The target is an alpha-D-phosphohexomutase C-terminal domain-containing protein from bacteria.

Target sequence: MLNYSLFPSSGEINSKLDHPKAAIDRVFLAYEAAAENIDYTDGISMEFADWRFNLRSSNTEPVVRLNVESRGDEALMQEKITAILALLRG

Starting nanobody, numbered sequentially along the chain: QLQLVESGGGLVQAGGSMRLSCAASGTVSDDRVGWHRQAPGKQRELVAKIMGATPELDDSVKGRFTISRDNTKNTVYLQMNSLKVEDTAVYYCAALDKRLEAILYWGQGTQVTVSS

Predicted structure:
């Protein structure tokens, strides 16, 4: 079935983690070299040719929030979500 | 499976030069290779990358370091000139997975120590 959204988005995916900063650092280290742009305005946002993600932590809970968007490729988005969640849980 | 082996590290006087090598073994050809370094008590940071034939260097090493590739030897080099004490670190070679656009393959690291 075709996805009518041109820019599929995961929405906010929350992970409760023992060490949120270390988890975010693992993702940063893995993706930094391939990222075309990195922005720190709201946590860490990284942009790639066909997709992007944002990671941020809660100030009050051991929770990391992930959002992933892709350019019209649902399978790509799901693959990236899976890979990033695996790194977060370390 | 791709394996990465760093070599060429050691002790060098400030102002000196050193060349690091990253030899890749295995059947997967990947033209996306980077060098990272980790100084004592600090996070690992990207120093240089080469994507195909296009080098990119971190601002802190521009003009002093050069990254290059010899595809006939499946080897990437980091030439380090005008070395400073703050360049002291373990240097890691890393290869990006083309589909994930993320590092999946790390070398074991080679120590570079710059003495004053």
């Amino acid at each position: 079935m075709l996805n009518y959204s041109l820019f599929p988005s995961s929405g906010e995916i929350n992970s409760k983690l023992d060490h949120p900063k270390a988890a975010i650092d693992r993702v940063f280290l893995a993706y930094e070299a391939a990222a075309e742009n990195i922005d720190y305005t709201d946590g860490i946002s990284m942009e790639f040719a066909d997709w992007r993600f944002n990671l941020r932590s809660s100030n009050t809970e051991p929770v990391v929030r992930l959002n992933v968007e892709s350019r019209g490729d649902e399978a790509l988005m799901q693959e990236k979500i899976t890979a990033i969640l695996a790194l977060l849980r370390g | 499976q791709l394996q990465l082996v760093e070599s060429g590290g050691g002790l060098v006087q400030a102002g000196g030069s050193m060349r690091l090598s990253c030899a890749a073994s295995g059947t997967v050809s990947d033209d996306r290779v980077g060098w990272h370094r980790q100084a004592p008590g600090k996070q690992r940071e990207l120093v240089a990358k080469i994507m195909g034939a296009t080098p990119e260097l971190d601002d802190s090493v521009k003009g002093r370091f050069t990254i290059s590739r010899d595809n006939t030897k499946n080897t990437v080099y980091l030439q380090m000139n005008s070395l400073k004490v703050e360049d002291t670190a373990v240097y890691y070679c890393a290869a990006l997975d083309k589909r994930l656009e993320a590092i999946l393959y790390w070398g074991q690291g080679t120590q570079v120590t710059v003495s004053s």

All structures and binding outcomes described here are computed predictions, not measurements.

## Trial 1: Leu96 and Leu100

The binder's CDR3 receives Leu96 to Pro and Leu100 to Pro, and predicted binding is greatly weakened relative to the parent, the best design so far. In the parent, Leu96 rests against target Ala33 and Ala34, while Leu100 touches target Glu79 and makes a backbone hydrogen bond to target Lys80. The variant cannot be placed reliably on the target. Proline restricts the backbone and may distort the loop, although neither replacement is tested alone.

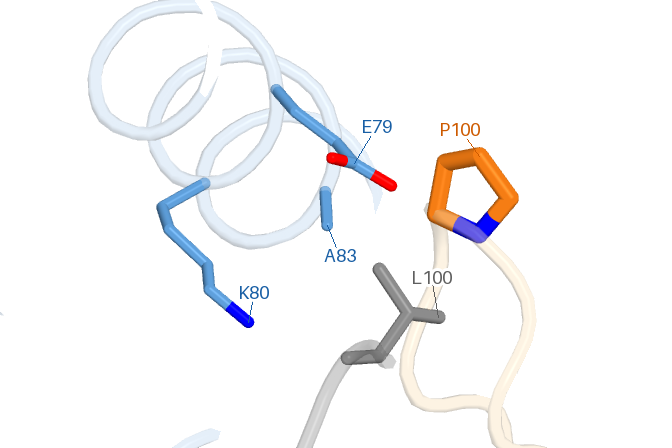
Leu100 to Pro is overlaid on the parent's pose near target Glu79, Lys80 and Ala83, with the old side chain gray, the new orange and target residues blue. Each close-up shows one of several predicted models, with close polar atoms joined by dashes; the text counts only contacts that most of the models share.

## Trial 2: Arg99

The Arg99 to Met variant, set against the parent, is predicted to be a far weaker binder. Arg99 lies against target Glu79 and forms a salt bridge with it, while its backbone hydrogen-bonds to target Lys80. Methionine is long and flexible but uncharged, so loss of the salt bridge may contribute to the lack of a well-defined complex.

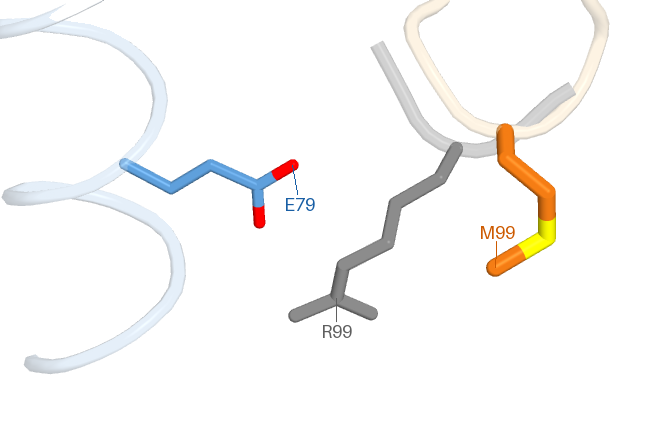
Arg99 to Met is shown beside target Glu79.

## Trial 3: Leu100 and Glu101

Leu100 to Arg and Glu101 to Pro are evaluated together, and the predicted effect on binding is strongly unfavorable. The parent's Glu101 contacts target Phe48, hydrogen-bonds to Trp51 and forms a salt bridge with Lys80. Proline can supply neither polar interaction, and arginine may be repelled by that lysine. Either could explain why the variant's position becomes uncertain.

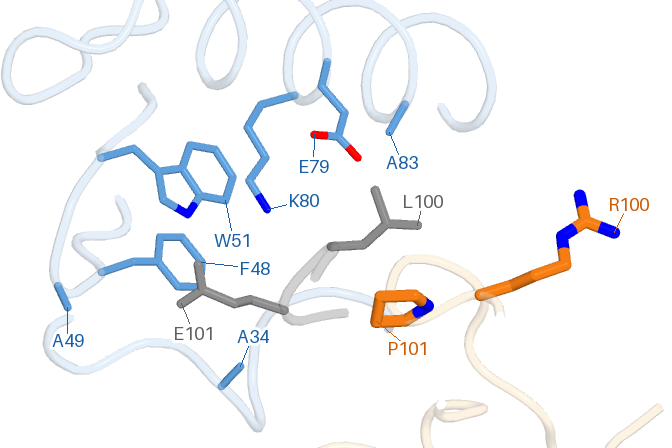
Leu100 to Arg and Glu101 to Pro are overlaid on the parent's pose near target Phe48, Trp51, Glu79 and Lys80.

## Trial 4: Leu100

The binder is altered by Leu100 to Trp, and its modelled grip is thereby loosened severely. Leucine fits against Glu79 on a target helix, whereas the tryptophan variant has no dependable placement. Both residues are hydrophobic, which suggests that the difficulty lies in the size or shape of the indole ring.

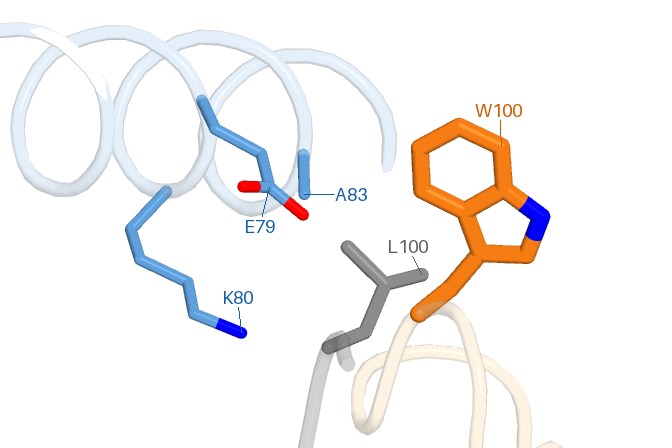
Leu100 to Trp is shown with target Glu79, Lys80 and Ala83.

## Trial 5: Arg99 and Ile103

After Arg99 to Leu and Ile103 to Arg, the interface is expected to be much less stable. Leucine cannot keep the salt bridge to target Glu79. Ile103 pairs with target Ala30 through a hydrogen bond between backbones, which arginine could in principle retain, but the variant's contacts are unresolved and the two effects cannot be separated.

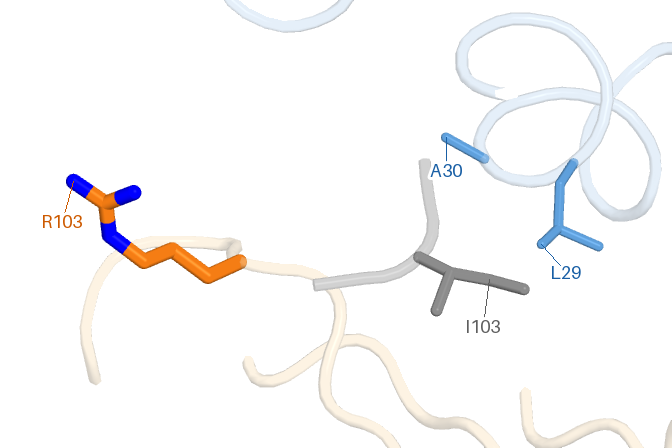
Ile103 to Arg is overlaid on the parent's pose near target Leu29 and Ala30.

## Trial 6: Leu96 and Arg99

With Leu96 to Phe and Arg99 to Lys, predicted binding is weakened relative to the parent. No clear binding arrangement emerges. Phenylalanine may crowd target Ala33 and Ala34, where leucine sits, and lysine, though still positive, may not reproduce the reach and geometry of arginine at target Glu79.

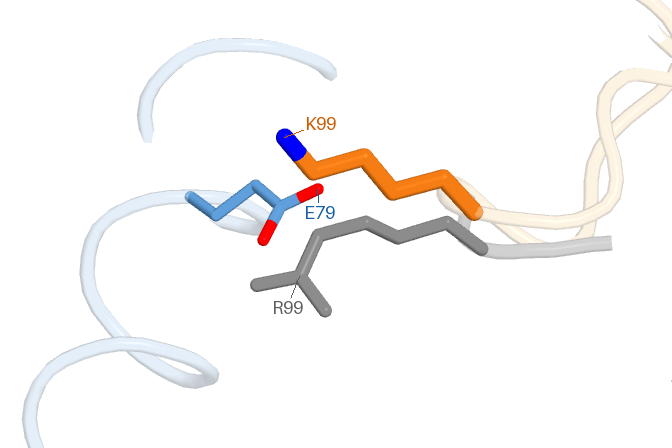
Arg99 to Lys is shown beside target Glu79.

## Trial 7: Lys49

The Lys49 to Met variant, in CDR2, is predicted to be a far stronger binder than the parent. Lys49 touches target Ala33 and hydrogen-bonds to its backbone. Methionine makes no persistent target contact, and binder Leu96 also loses touch with Ala33, so the contacts do not explain the gain. One possibility is that a neutral residue avoids the cost of partly burying a charge. This variant becomes the parent.

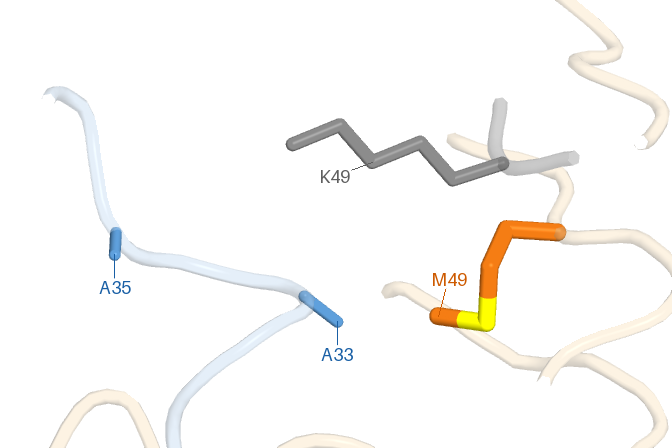
Lys49 to Met is shown with target Ala33 and Ala35.

## Trial 8: Glu101 and Ala102

Glu101 to Gln and Ala102 to Pro are assessed jointly, and the binding prediction is markedly unfavorable. Glutamine can still form hydrogen bonds but lacks the charge to pair with target Lys80. Ala102 nestles against target Ala30 and Tyr31, where proline could strain the loop. With the variant's placement in doubt, either replacement may be responsible.

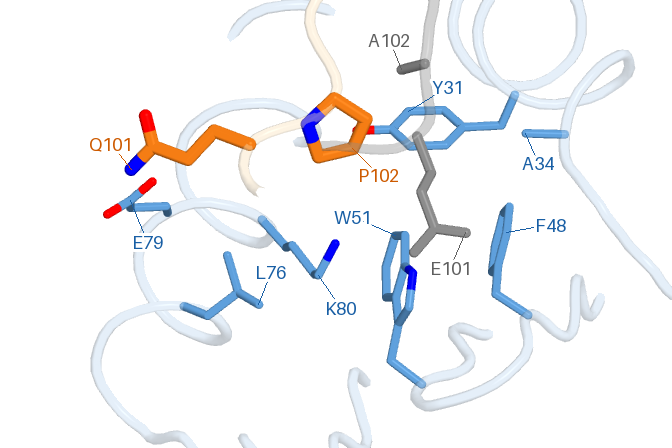
Glu101 to Gln and Ala102 to Pro are overlaid on the parent's pose near target Tyr31, Phe48, Trp51 and Lys80.

## Trial 9: Leu100

Altering the binder by Leu100 to Arg alone greatly loosens its predicted hold. In this parent, leucine lies along target Glu79 and Lys80, probably against their aliphatic portions. Arginine yields no settled complex despite the nearby glutamate, which suggests that a close nonpolar fit matters more here than a possible charge pair.

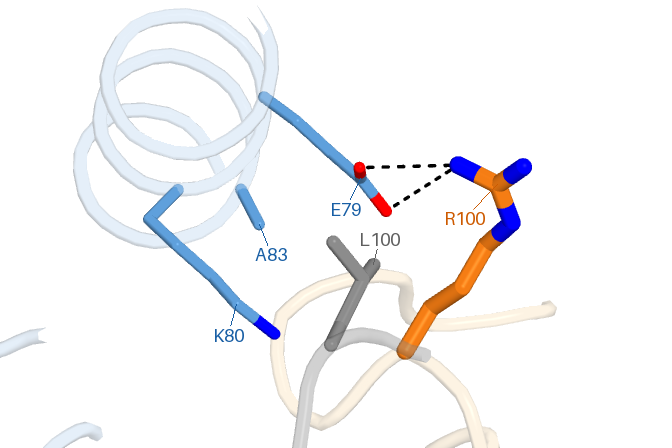
Leu100 to Arg is shown with target Glu79, Lys80 and Ala83.

## Trial 10: Val28 and Glu56

After Val28 to Ile in CDR1 and Glu56 to Lys in CDR2, the interface is predicted to be more stable. Neither original residue consistently touches the target, nor does Ile28. Lys56, however, hydrogen-bonds to the backbone of target Glu32 and Ala33. Lysine can donate to carbonyl oxygens as glutamate cannot, a plausible source of the gain, though the pair leaves the credit unassigned. Both replacements are carried forward.

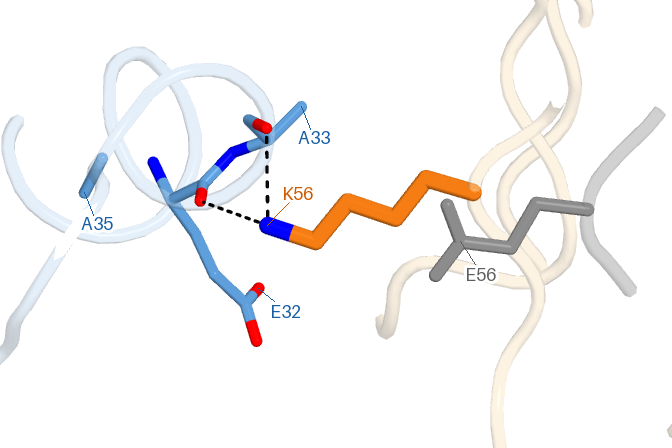
Glu56 to Lys is shown with target Glu32, Ala33 and Ala35.

## Trial 11: Arg99 and Leu100

With Arg99 to Ala and Leu100 to Ile, computed binding falls far below that of the parent. Arg99 now contacts target Leu76 as well as pairing with Glu79, and alanine is too short and nonpolar to stand in for it. Isoleucine branches nearer the backbone than leucine and may fit less well against target Glu79 and Lys80. The modelled complex is too uncertain to confirm either explanation.

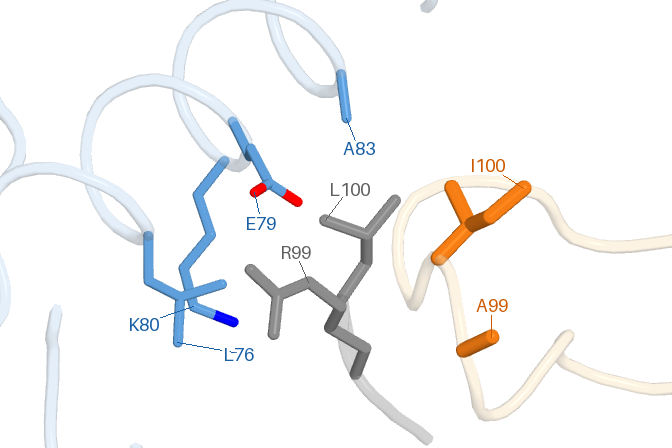
Arg99 to Ala and Leu100 to Ile are overlaid on the parent's pose near target Leu76, Glu79 and Lys80.

## Trial 12: Ala102

Compared with the parent, the Ala102 to Gly variant is expected to bind much more weakly. Glycine removes the methyl group next to target Ala30 and Tyr31 and makes the backbone more flexible. Lost packing, a looser loop or both could account for the absence of a reliable bound arrangement.

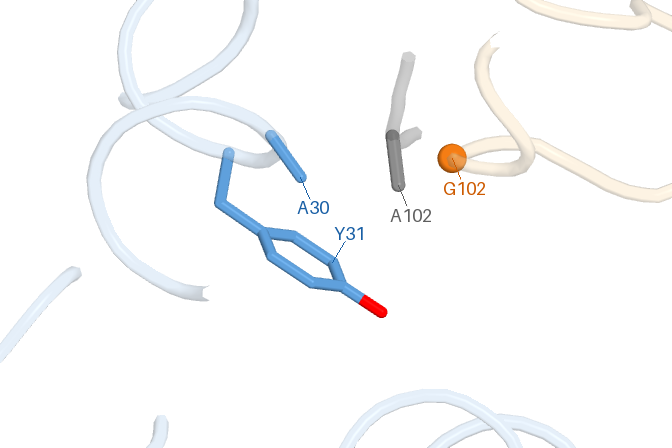
Ala102 to Gly is overlaid on the parent's pose near target Ala30 and Tyr31.

## Trial 13: Asp31

Asp31 to Tyr, in the binder's CDR1, is evaluated, and its predicted effect on binding is favorable. Neither residue maintains contact with the target, so the interface offers no direct explanation. An indirect effect on loop shape or overall charge is possible. The replacement joins Ile28, Met49 and Lys56 in the parent.

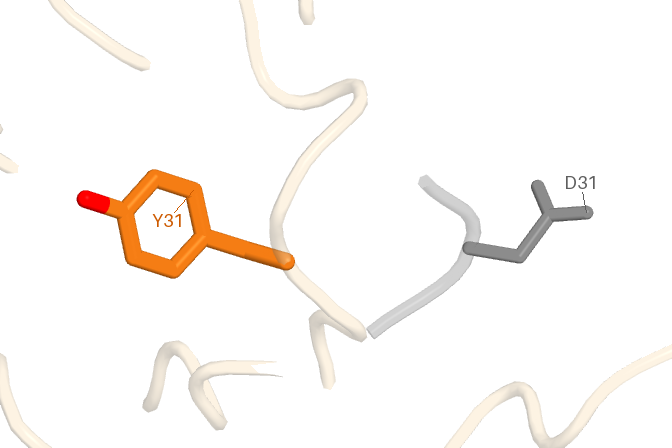
Asp31 to Tyr is shown with the old binder overlaid on the new pose and no target residue close enough to draw.

## Trial 14: Arg99

The binder is altered by Arg99 to Tyr, which sharply loosens its computed grip. An aromatic ring might offer packing to target Leu76, but it cannot form a salt bridge with Glu79, and the variant finds no convincing position. As with methionine, a large neutral side chain appears to be a poor substitute for arginine.

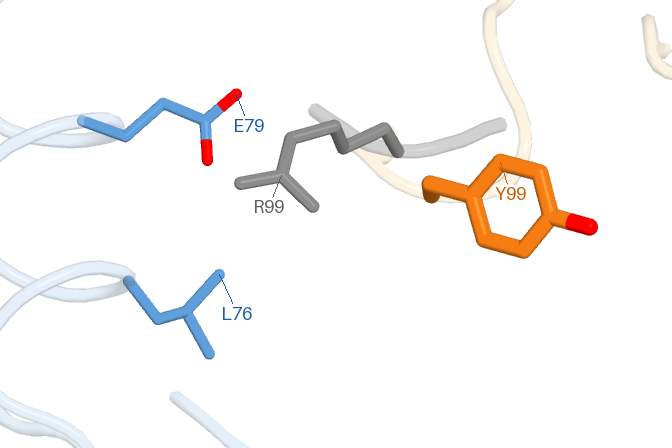
Arg99 to Tyr is shown with target Leu76 and Glu79.

## Trial 15: Lys56

The interface after Lys56 to Ser is modelled as less stable. In the current parent, Lys56 hydrogen-bonds to the backbone of target Ala33, whereas serine makes no lasting contact. Serine is also a donor but is probably too short to span the gap, which supports a contribution from lysine itself in trial 10.

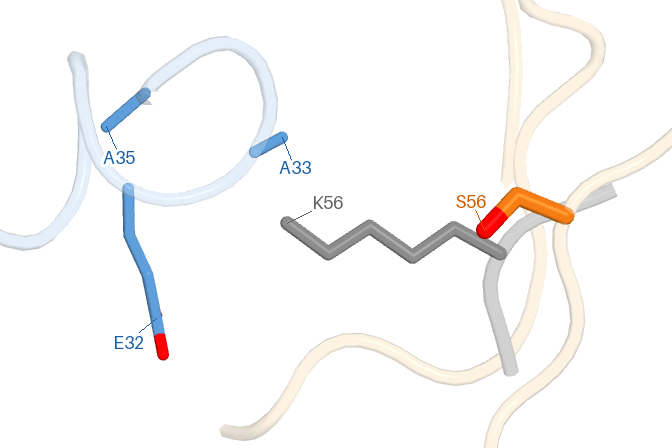
Lys56 to Ser is shown with target Glu32, Ala33 and Ala35.

## Trial 16: Leu96 and Arg99

With Leu96 to Tyr and Arg99 to Lys, predicted binding is greatly weakened relative to the parent. Leu96 touches target Ala34, and Arg99 engages target Leu76 and Glu79, but the variant's contacts cannot be established. As in trial 6, an aromatic ring may be too bulky or lysine too short, and the pairing does not distinguish these causes.

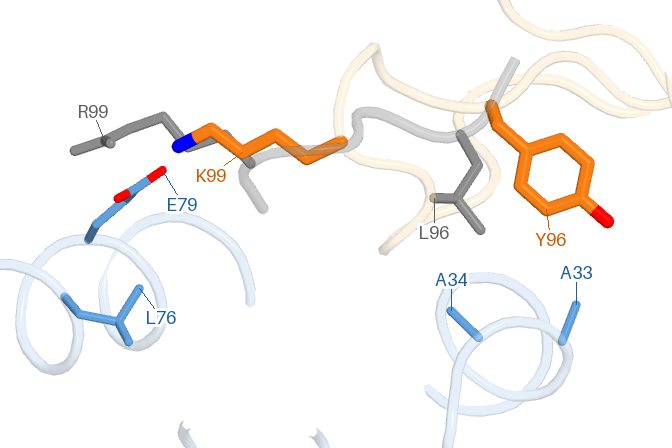
Leu96 to Tyr and Arg99 to Lys are shown with target Ala33, Ala34, Leu76 and Glu79.

## What the predictions favor

The best design overall is that of trial 13, carrying Val28 to Ile, Asp31 to Tyr, Lys49 to Met and Glu56 to Lys. It is predicted to bind far better than the start, with a confidently modelled interface.

Final sequence: QLQLVESGGGLVQAGGSMRLSCAASGTISDYRVGWHRQAPGKQRELVAMIMGATPKLDDSVKGRFTISRDNTKNTVYLQMNSLKVEDTAVYYCAALDKRLEAILYWGQGTQVTVSS

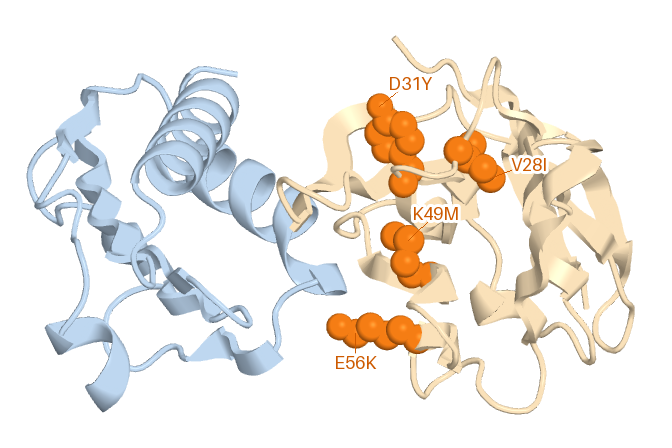
The final complex is shown with the target pale blue, the binder pale orange and side chains that differ from the start as orange spheres.

The predictions favor preserving CDR3, which carries most of the interface. Its two opposite charges complement the target: Arg99 pairs with target Glu79 beside Leu76, and Glu101 pairs with target Lys80 while meeting Phe48 and Trp51. Aliphatic residues supply the surrounding fit, with Leu96 against target Ala34, Leu100 against target Glu79, and the small Ala102 against target Ala30 and Tyr31. The backbone of Ile103 bonds to that of target Ala30. In the binder's framework, Arg44 and Trp106 contact target Leu29 and Leu46 contacts target Ala33, although none of them is varied.

Outside CDR3, the predictions prefer a long hydrogen-bond donor at binder position 56, methionine over lysine at 49 and tyrosine over aspartate at 31, the last two without persistent target contact. They disfavor neutral residues at 99, tryptophan or arginine at 100 and glycine at 102. Prolines in CDR3, aromatic residues at 96, lysine at 99, loss of charge at 101 and arginine at 103 also warrant caution, though that evidence comes only from paired replacements.